An arginine juts from a helix at one end of this site, next to an exposed strand lined with valine and leucine. The target is a Streptomyces protein containing a 4'-phosphopantetheinyl transferase domain, and the binder is a 69-residue minibinder. Nothing here has been made or tested: structures and outcomes alike are computed.

Target: MLISDAVRRIPAHLQSAGVDLVDLARFERAVDRCGDSLAFRYFTAHERRIAKEWATEERSAAEVLAHFFGVKESVVKLMGGLPAAGRLADISVAVPDGGWGSEHWTVHLSGPLAPWSRSDHGIVGASARLEDGLALAWAAAPSEGGAP

Starting binder: MELIAKIEKNGKIYELLFDKDAFELYAIDPKTGKIIIHGGRYLVDDASDEEREKYYKLMVEVIKKLVKR

The binder pairs its fourth strand with target A17 to L21 and lays its helix alongside, reaching from that arginine, target R26, to target V7 and I10. This design is the current lead as we begin.

## Variant 1

Problem: Which way, if any, do K54→D and L66→K move predicted binding?

Solution: Downward. Helix position 54 loses its salt bridge to target D132. K66 gains a hydrogen bond to the target P11 backbone but gives up leucine's contact with target V7. Either loss could matter.

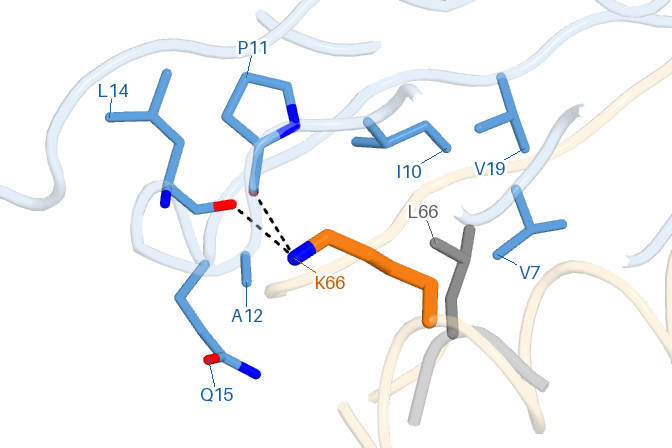
L66→K near target V7, I10 and P11, with the old side chain gray, the new one orange and target residues blue. These views use one predicted model apiece and draw its polar contacts as dashes; the discussion ignores those that don't recur across predictions.

## Variant 2

Problem: Is predicted binding preserved, improved or reduced after R41→Y and M59→K?

Solution: Sharply reduced. Strand position 41 still touches target L21, but helix position 59 loses target V19. Putting a charge against this hydrophobic strand may be costly.

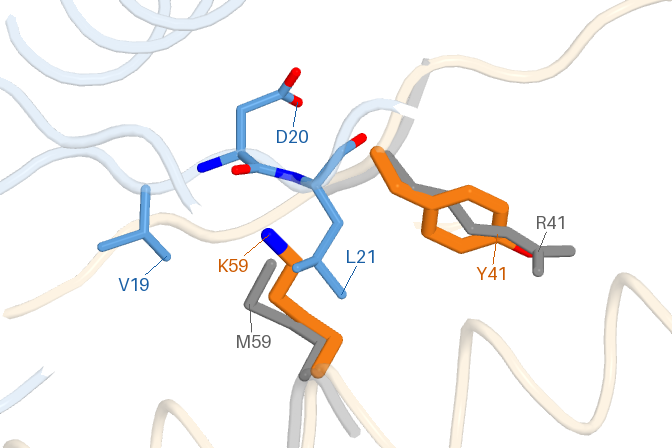
M59→K and R41→Y beside target V19, D20 and L21.

## Variant 3

Problem: What's the verdict on A47→E and L66→V?

Solution: Favourable: predicted binding improves, and this becomes the current lead. V66 keeps target V7 and I10, while loop position 47 still only grazes target R26. An acid near arginine may help, but the contacts don't clearly explain the gain.

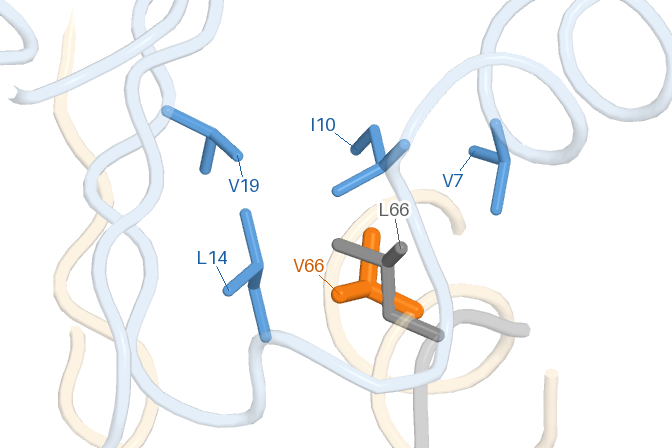
L66→V beside target V7 and I10.

## Variant 4

Problem: Would swapping the current lead for the E47→L, R69→N variant improve predicted binding?

Solution: No, it's a setback. The terminal R69 hydrogen-bonds to the backbone of target I10, P11 and L14; the shorter asparagine reaches only that of I10. L47 also removes a negative charge near target R26.

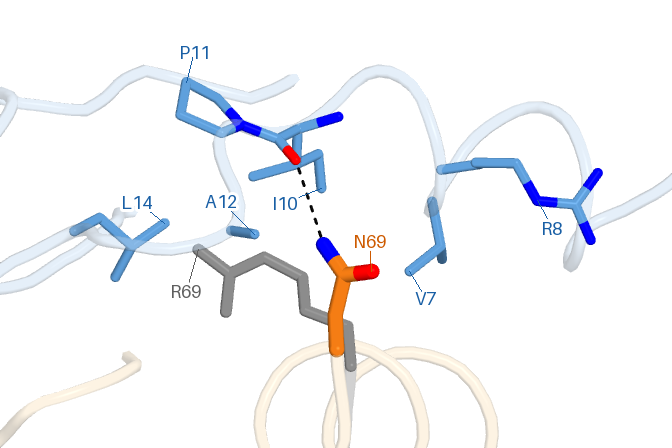
R69→N near target I10, P11 and L14.

## Variant 5

Problem: Would G40→L and E61→Y disrupt binding?

Solution: Yes, predicted binding weakens. On the helix, Y61 makes fuller contact with target I3. But L40 loses glycine's backbone hydrogen bond to target L21, suggesting that bulk disturbs the strand pairing.

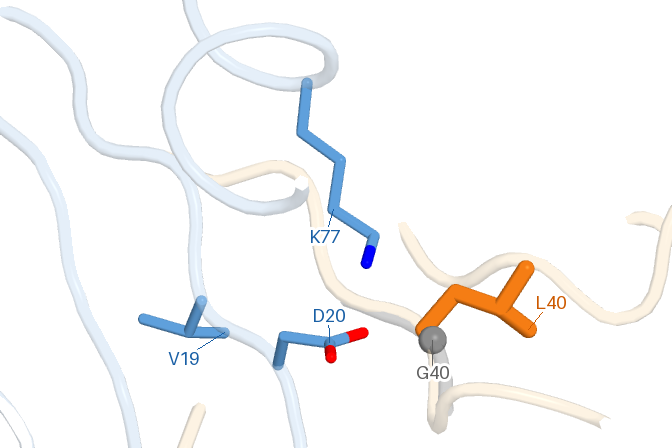
G40→L beside target V19, D20 and K77.

## Variant 6

Problem: Are G40→S and R69→K a gain-of-affinity pair?

Solution: No, predicted affinity is about the same, so the current lead stays. Little serine keeps the pairing with target V19 and L21. Lysine, long and positive like arginine, bonds to the backbone of target V7, R8 and I10.

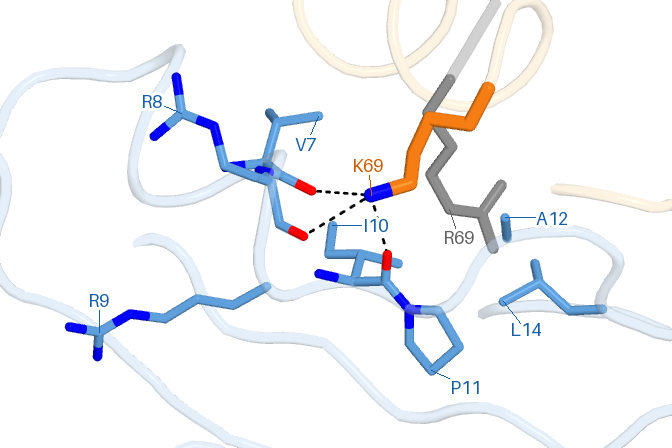
R69→K near target V7, R8, I10 and A12.

## Variant 7

Problem: In what direction do I37→L, H38→R, Y42→H and R69→F move predicted binding?

Solution: Steeply downward. L37 still touches target A17, but R38 loses a hydrogen bond to the target K77 backbone. H42 bonds to target D20 while losing its pairing with target L21, and F69 drops arginine's backbone bonds. No single edit can be blamed.

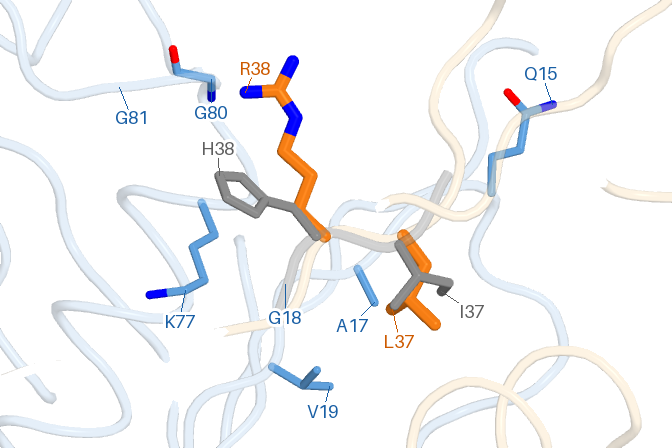
H38→R and I37→L near target A17, V19 and K77.

## Variant 8

Problem: Do I37→V, R41→V, M59→H and V62→I preserve, improve or reduce predicted binding?

Solution: They reduce it. V37 nearly lets go of target A17, and H59, like the earlier lysine, loses target V19. V41 keeps target L21, while helix residue I62 trades target V19 for L21. Thinner hydrophobic coverage of the strand may be responsible.

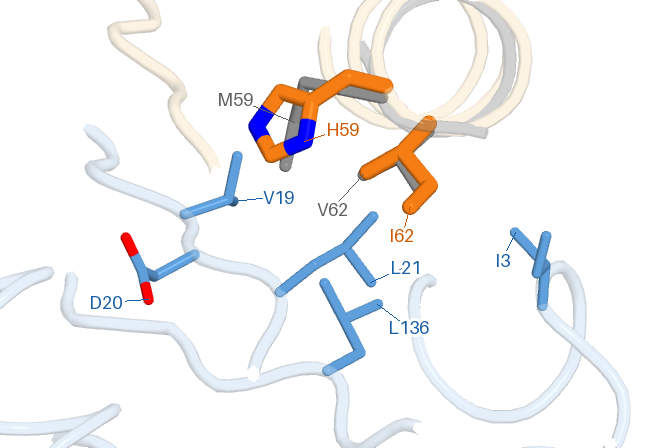
V62→I and M59→H near target I3, V19, L21 and L136.

## Variant 9

Problem: How should we judge I36→L with R41→V?

Solution: Favourably: predicted binding improves, giving a new current lead. L36 keeps its pairing with target A17, and V41 still meets target L21. Nearby, binder I37 gains target V19 and Y42 gains target F27, so the strand may sit better. R41→V evidently isn't enough alone to explain the previous setback.

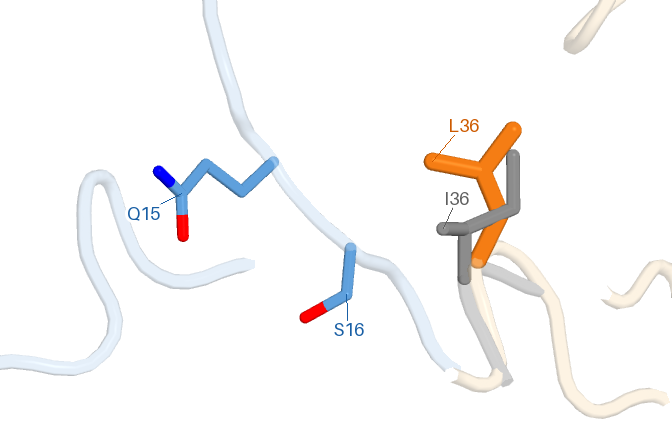
I36→L beside target Q15 and S16.

## Variant 10

Problem: Would a variant with I35→L, G40→K, K54→I and K65→A beat the current lead?

Solution: No, it's a large predicted setback. K40 loses the pairing with target V19 and L21 and lies against target K77, again suggesting little room here. I54 loses the bridge to target D132, and A65 loses target I3. Position 35 remains peripheral.

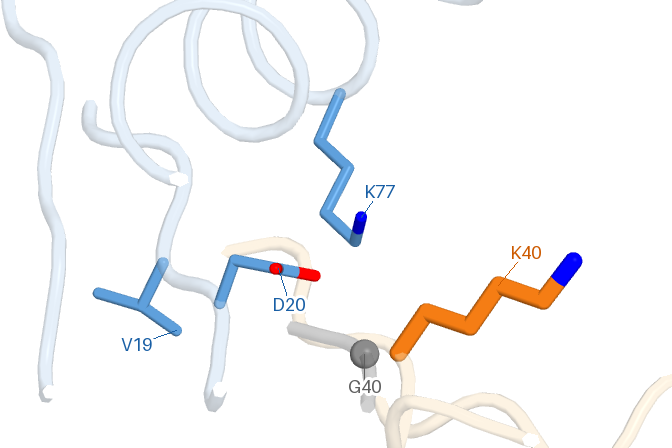
G40→K beside target V19, D20 and K77.

## Variant 11

Problem: Would K34→L, D46→S, E51→R and K65→N disrupt binding?

Solution: Yes, predicted binding suffers. Loop position 46 and helix position 51 both lose salt bridges to target R26, and R51 confronts it with a like charge. L34 gives up target Q15 and E144, and N65 loses target I3.

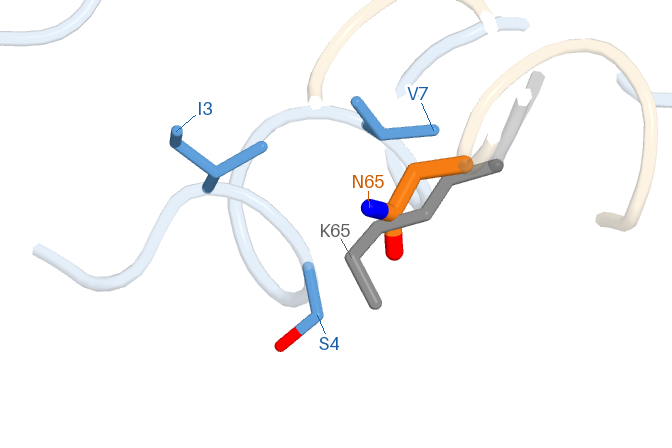
K65→N near target I3, S4 and V7.

## Variant 12

Problem: Do Y26→F and L43→G gain affinity?

Solution: No, predicted affinity is essentially unchanged, and neither edit is kept. Binder position 26, on the third strand, has no lasting target contact either way. Loop residue L43 has none to lose, and glycine only brushes target D23 and R26.

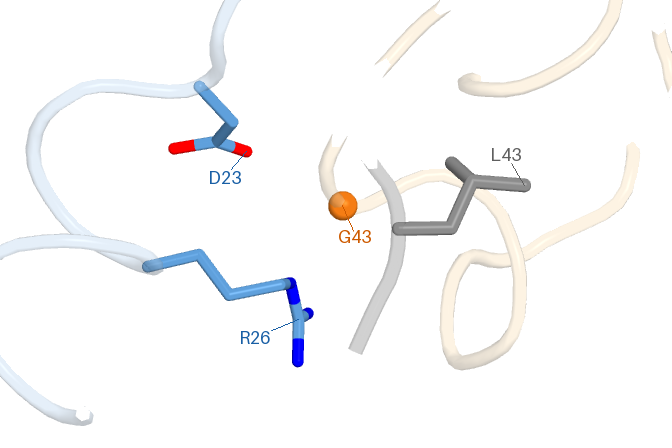
L43→G near target D23 and R26.

## Variant 13

Problem: Which way do K34→P and L58→K push predicted binding?

Solution: Far downward, and the complex can't be modelled reliably. K34 had engaged target Q15 and E144, while L58 lay lightly against target I3, L21 and L134. Proline may distort the strand, or lysine may bring charge into a greasy patch.

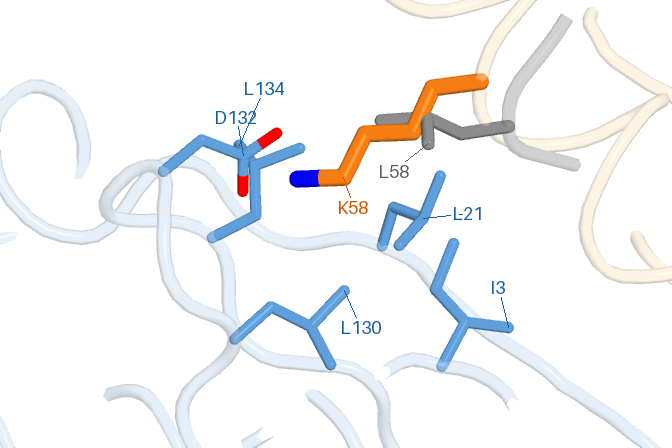
L58→K, overlaid on the earlier design's pose, near target I3, L21 and L134.

## Variant 14

Problem: Is predicted binding preserved, improved or reduced with K34→R and Y42→N?

Solution: Roughly preserved, so the current lead stands. R34 bonds to the target Q15 backbone but loses the bridge to target E144. N42 gives up target V22 and F27, keeps its pairing with L21 and hydrogen-bonds to D20. The aromatic ring seems dispensable.

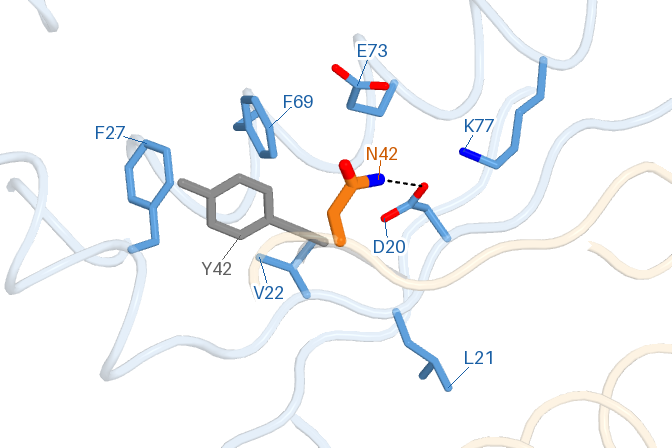
Y42→N among target D20, L21, F27 and F69.

## Variant 15

Problem: What's the verdict on I37→E and E47→R?

Solution: Unfavourable, with much weaker predicted binding. E37 bonds to the target A17 backbone but loses isoleucine's hydrophobic contacts with A17 and V19, and binder L36 comes unpaired. R47 finds a salt bridge with target D23, yet faces a like charge at target R26, which glutamate had bridged.

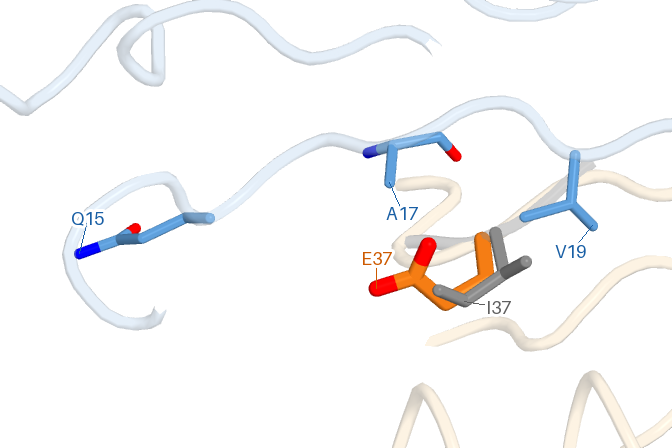
I37→E beside target A17 and V19.

## Variant 16

Problem: Would trading the current lead for H38→D plus K54→R improve predicted binding?

Solution: No, it's a step back. D38 keeps the pairing with target A17 and V19 and the contact with K77. R54 still bridges to target D132, though it no longer nestles against it. These small shifts leave the drop largely unexplained.

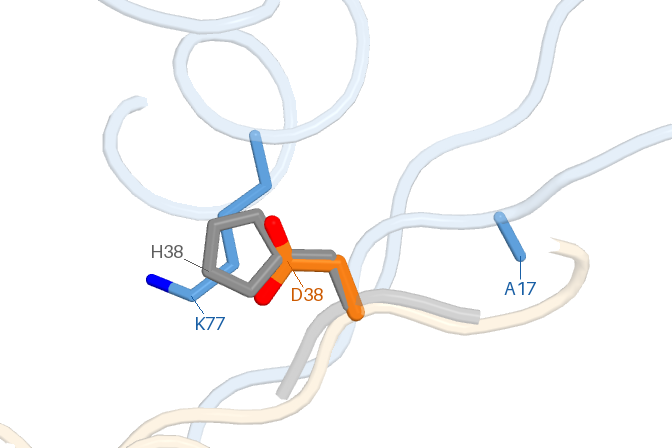
H38→D near target A17 and K77.

## Variant 17

Problem: Would E47→Q and E51→L disturb binding?

Solution: Yes, predicted binding falls. Q47 still touches target R26 and L51 loses steady contact, so both salt bridges vanish. Removing E51's like charge near target D23 apparently doesn't compensate.

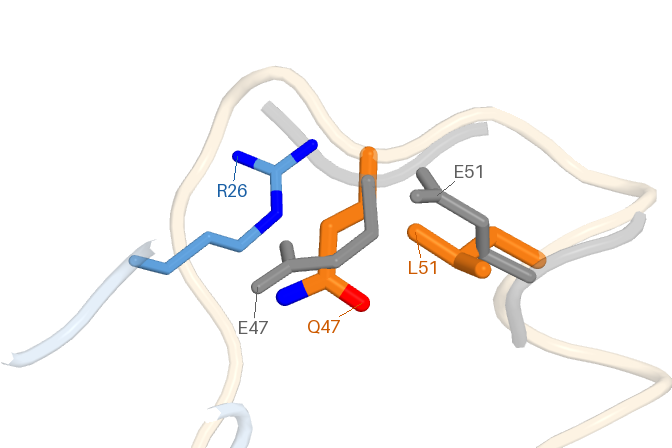
E47→Q and E51→L around target R26.

## Variant 18

Problem: Are G39→I, Y42→T, V62→I and V66→I a gain-of-affinity set?

Solution: Yes, predicted affinity improves, and this becomes the current lead. I39 fills in against target V19, which glycine only skimmed. T42 keeps the pairing with target L21 and adds a hydrogen bond to D20. I62 adds target L21, and I66 retains target V7 and I10. Fuller hydrophobic packing is a plausible cause, though the edits share the credit.

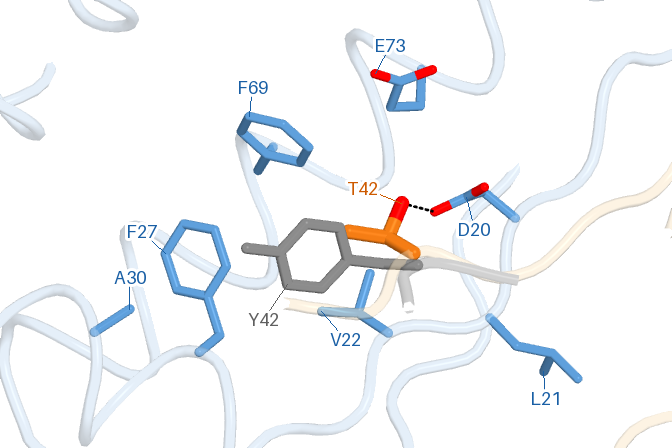
Y42→T among target D20, L21, V22 and F69.

## Variant 19

Problem: Where do E51→Q, Y55→K, I62→R and R69→L take predicted binding?

Solution: Sharply downward, with no dependable model of the complex. The edits remove E51's bridge to target R26, Y55's contacts with target D23 and L134, and the side chain bonding to the loop around target P11. R62 would also place a charge among target I3, L21 and L136.

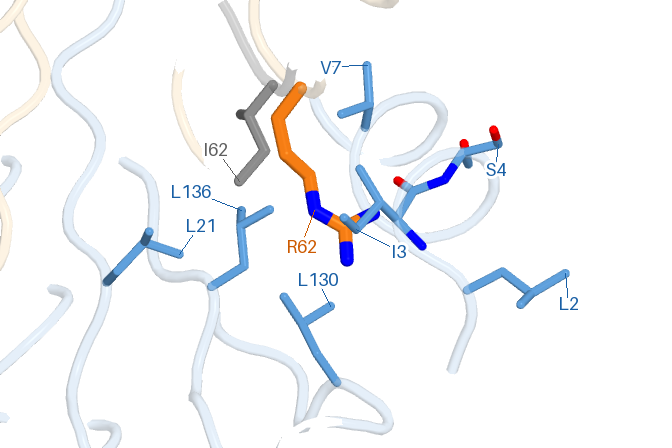
I62→R, overlaid on the earlier design's pose, near target I3, L21 and L136.

## What the target wants

Variant 18 is the best overall, with a confidently modelled interface and far better predicted binding than the start. It carries I36→L, G39→I, R41→V, Y42→T, A47→E, V62→I and L66→I.

Final binder: MELIAKIEKNGKIYELLFDKDAFELYAIDPKTGKILIHIGVTLVDDESDEEREKYYKLMVEIIKKIVKR

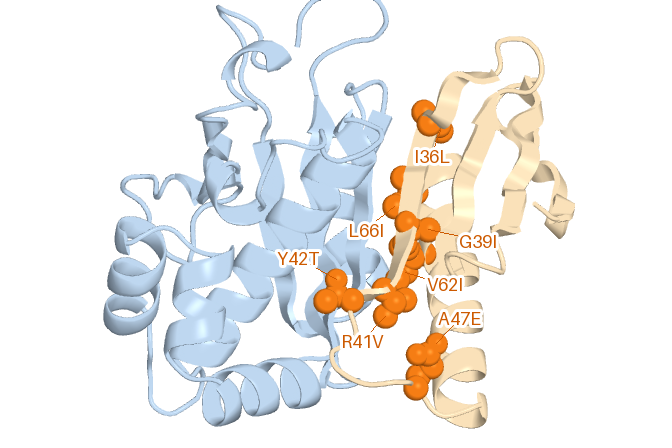
The final complex, with the target pale blue, the binder pale orange and side chains that differ from the start as orange spheres.

Edits always come in groups here, so preferences at single positions are inferences. The predictions favor unbroken backbone pairing from binder positions 36, 38, 40 and 42 to target A17, V19 and L21. Position 40 suits glycine or serine, while 37, 39 and 41 suit branched hydrophobic side chains. Threonine fits at 42, where it also bonds to target D20.

Along the helix, they favor hydrophobic residues at 62 and 66, against target I3, L21, L136, V7 and I10, with K54, Y55, L58, M59 and K65 retained. Target R26 is best met by acids, at 51 and in the preceding loop. At 69, arginine or lysine can reach the target's loop backbone.

The predictions disfavor bulk at 40, charge at 37, 58, 59, 62 or 66, positive residues facing target R26, and short or hydrophobic replacements at 69.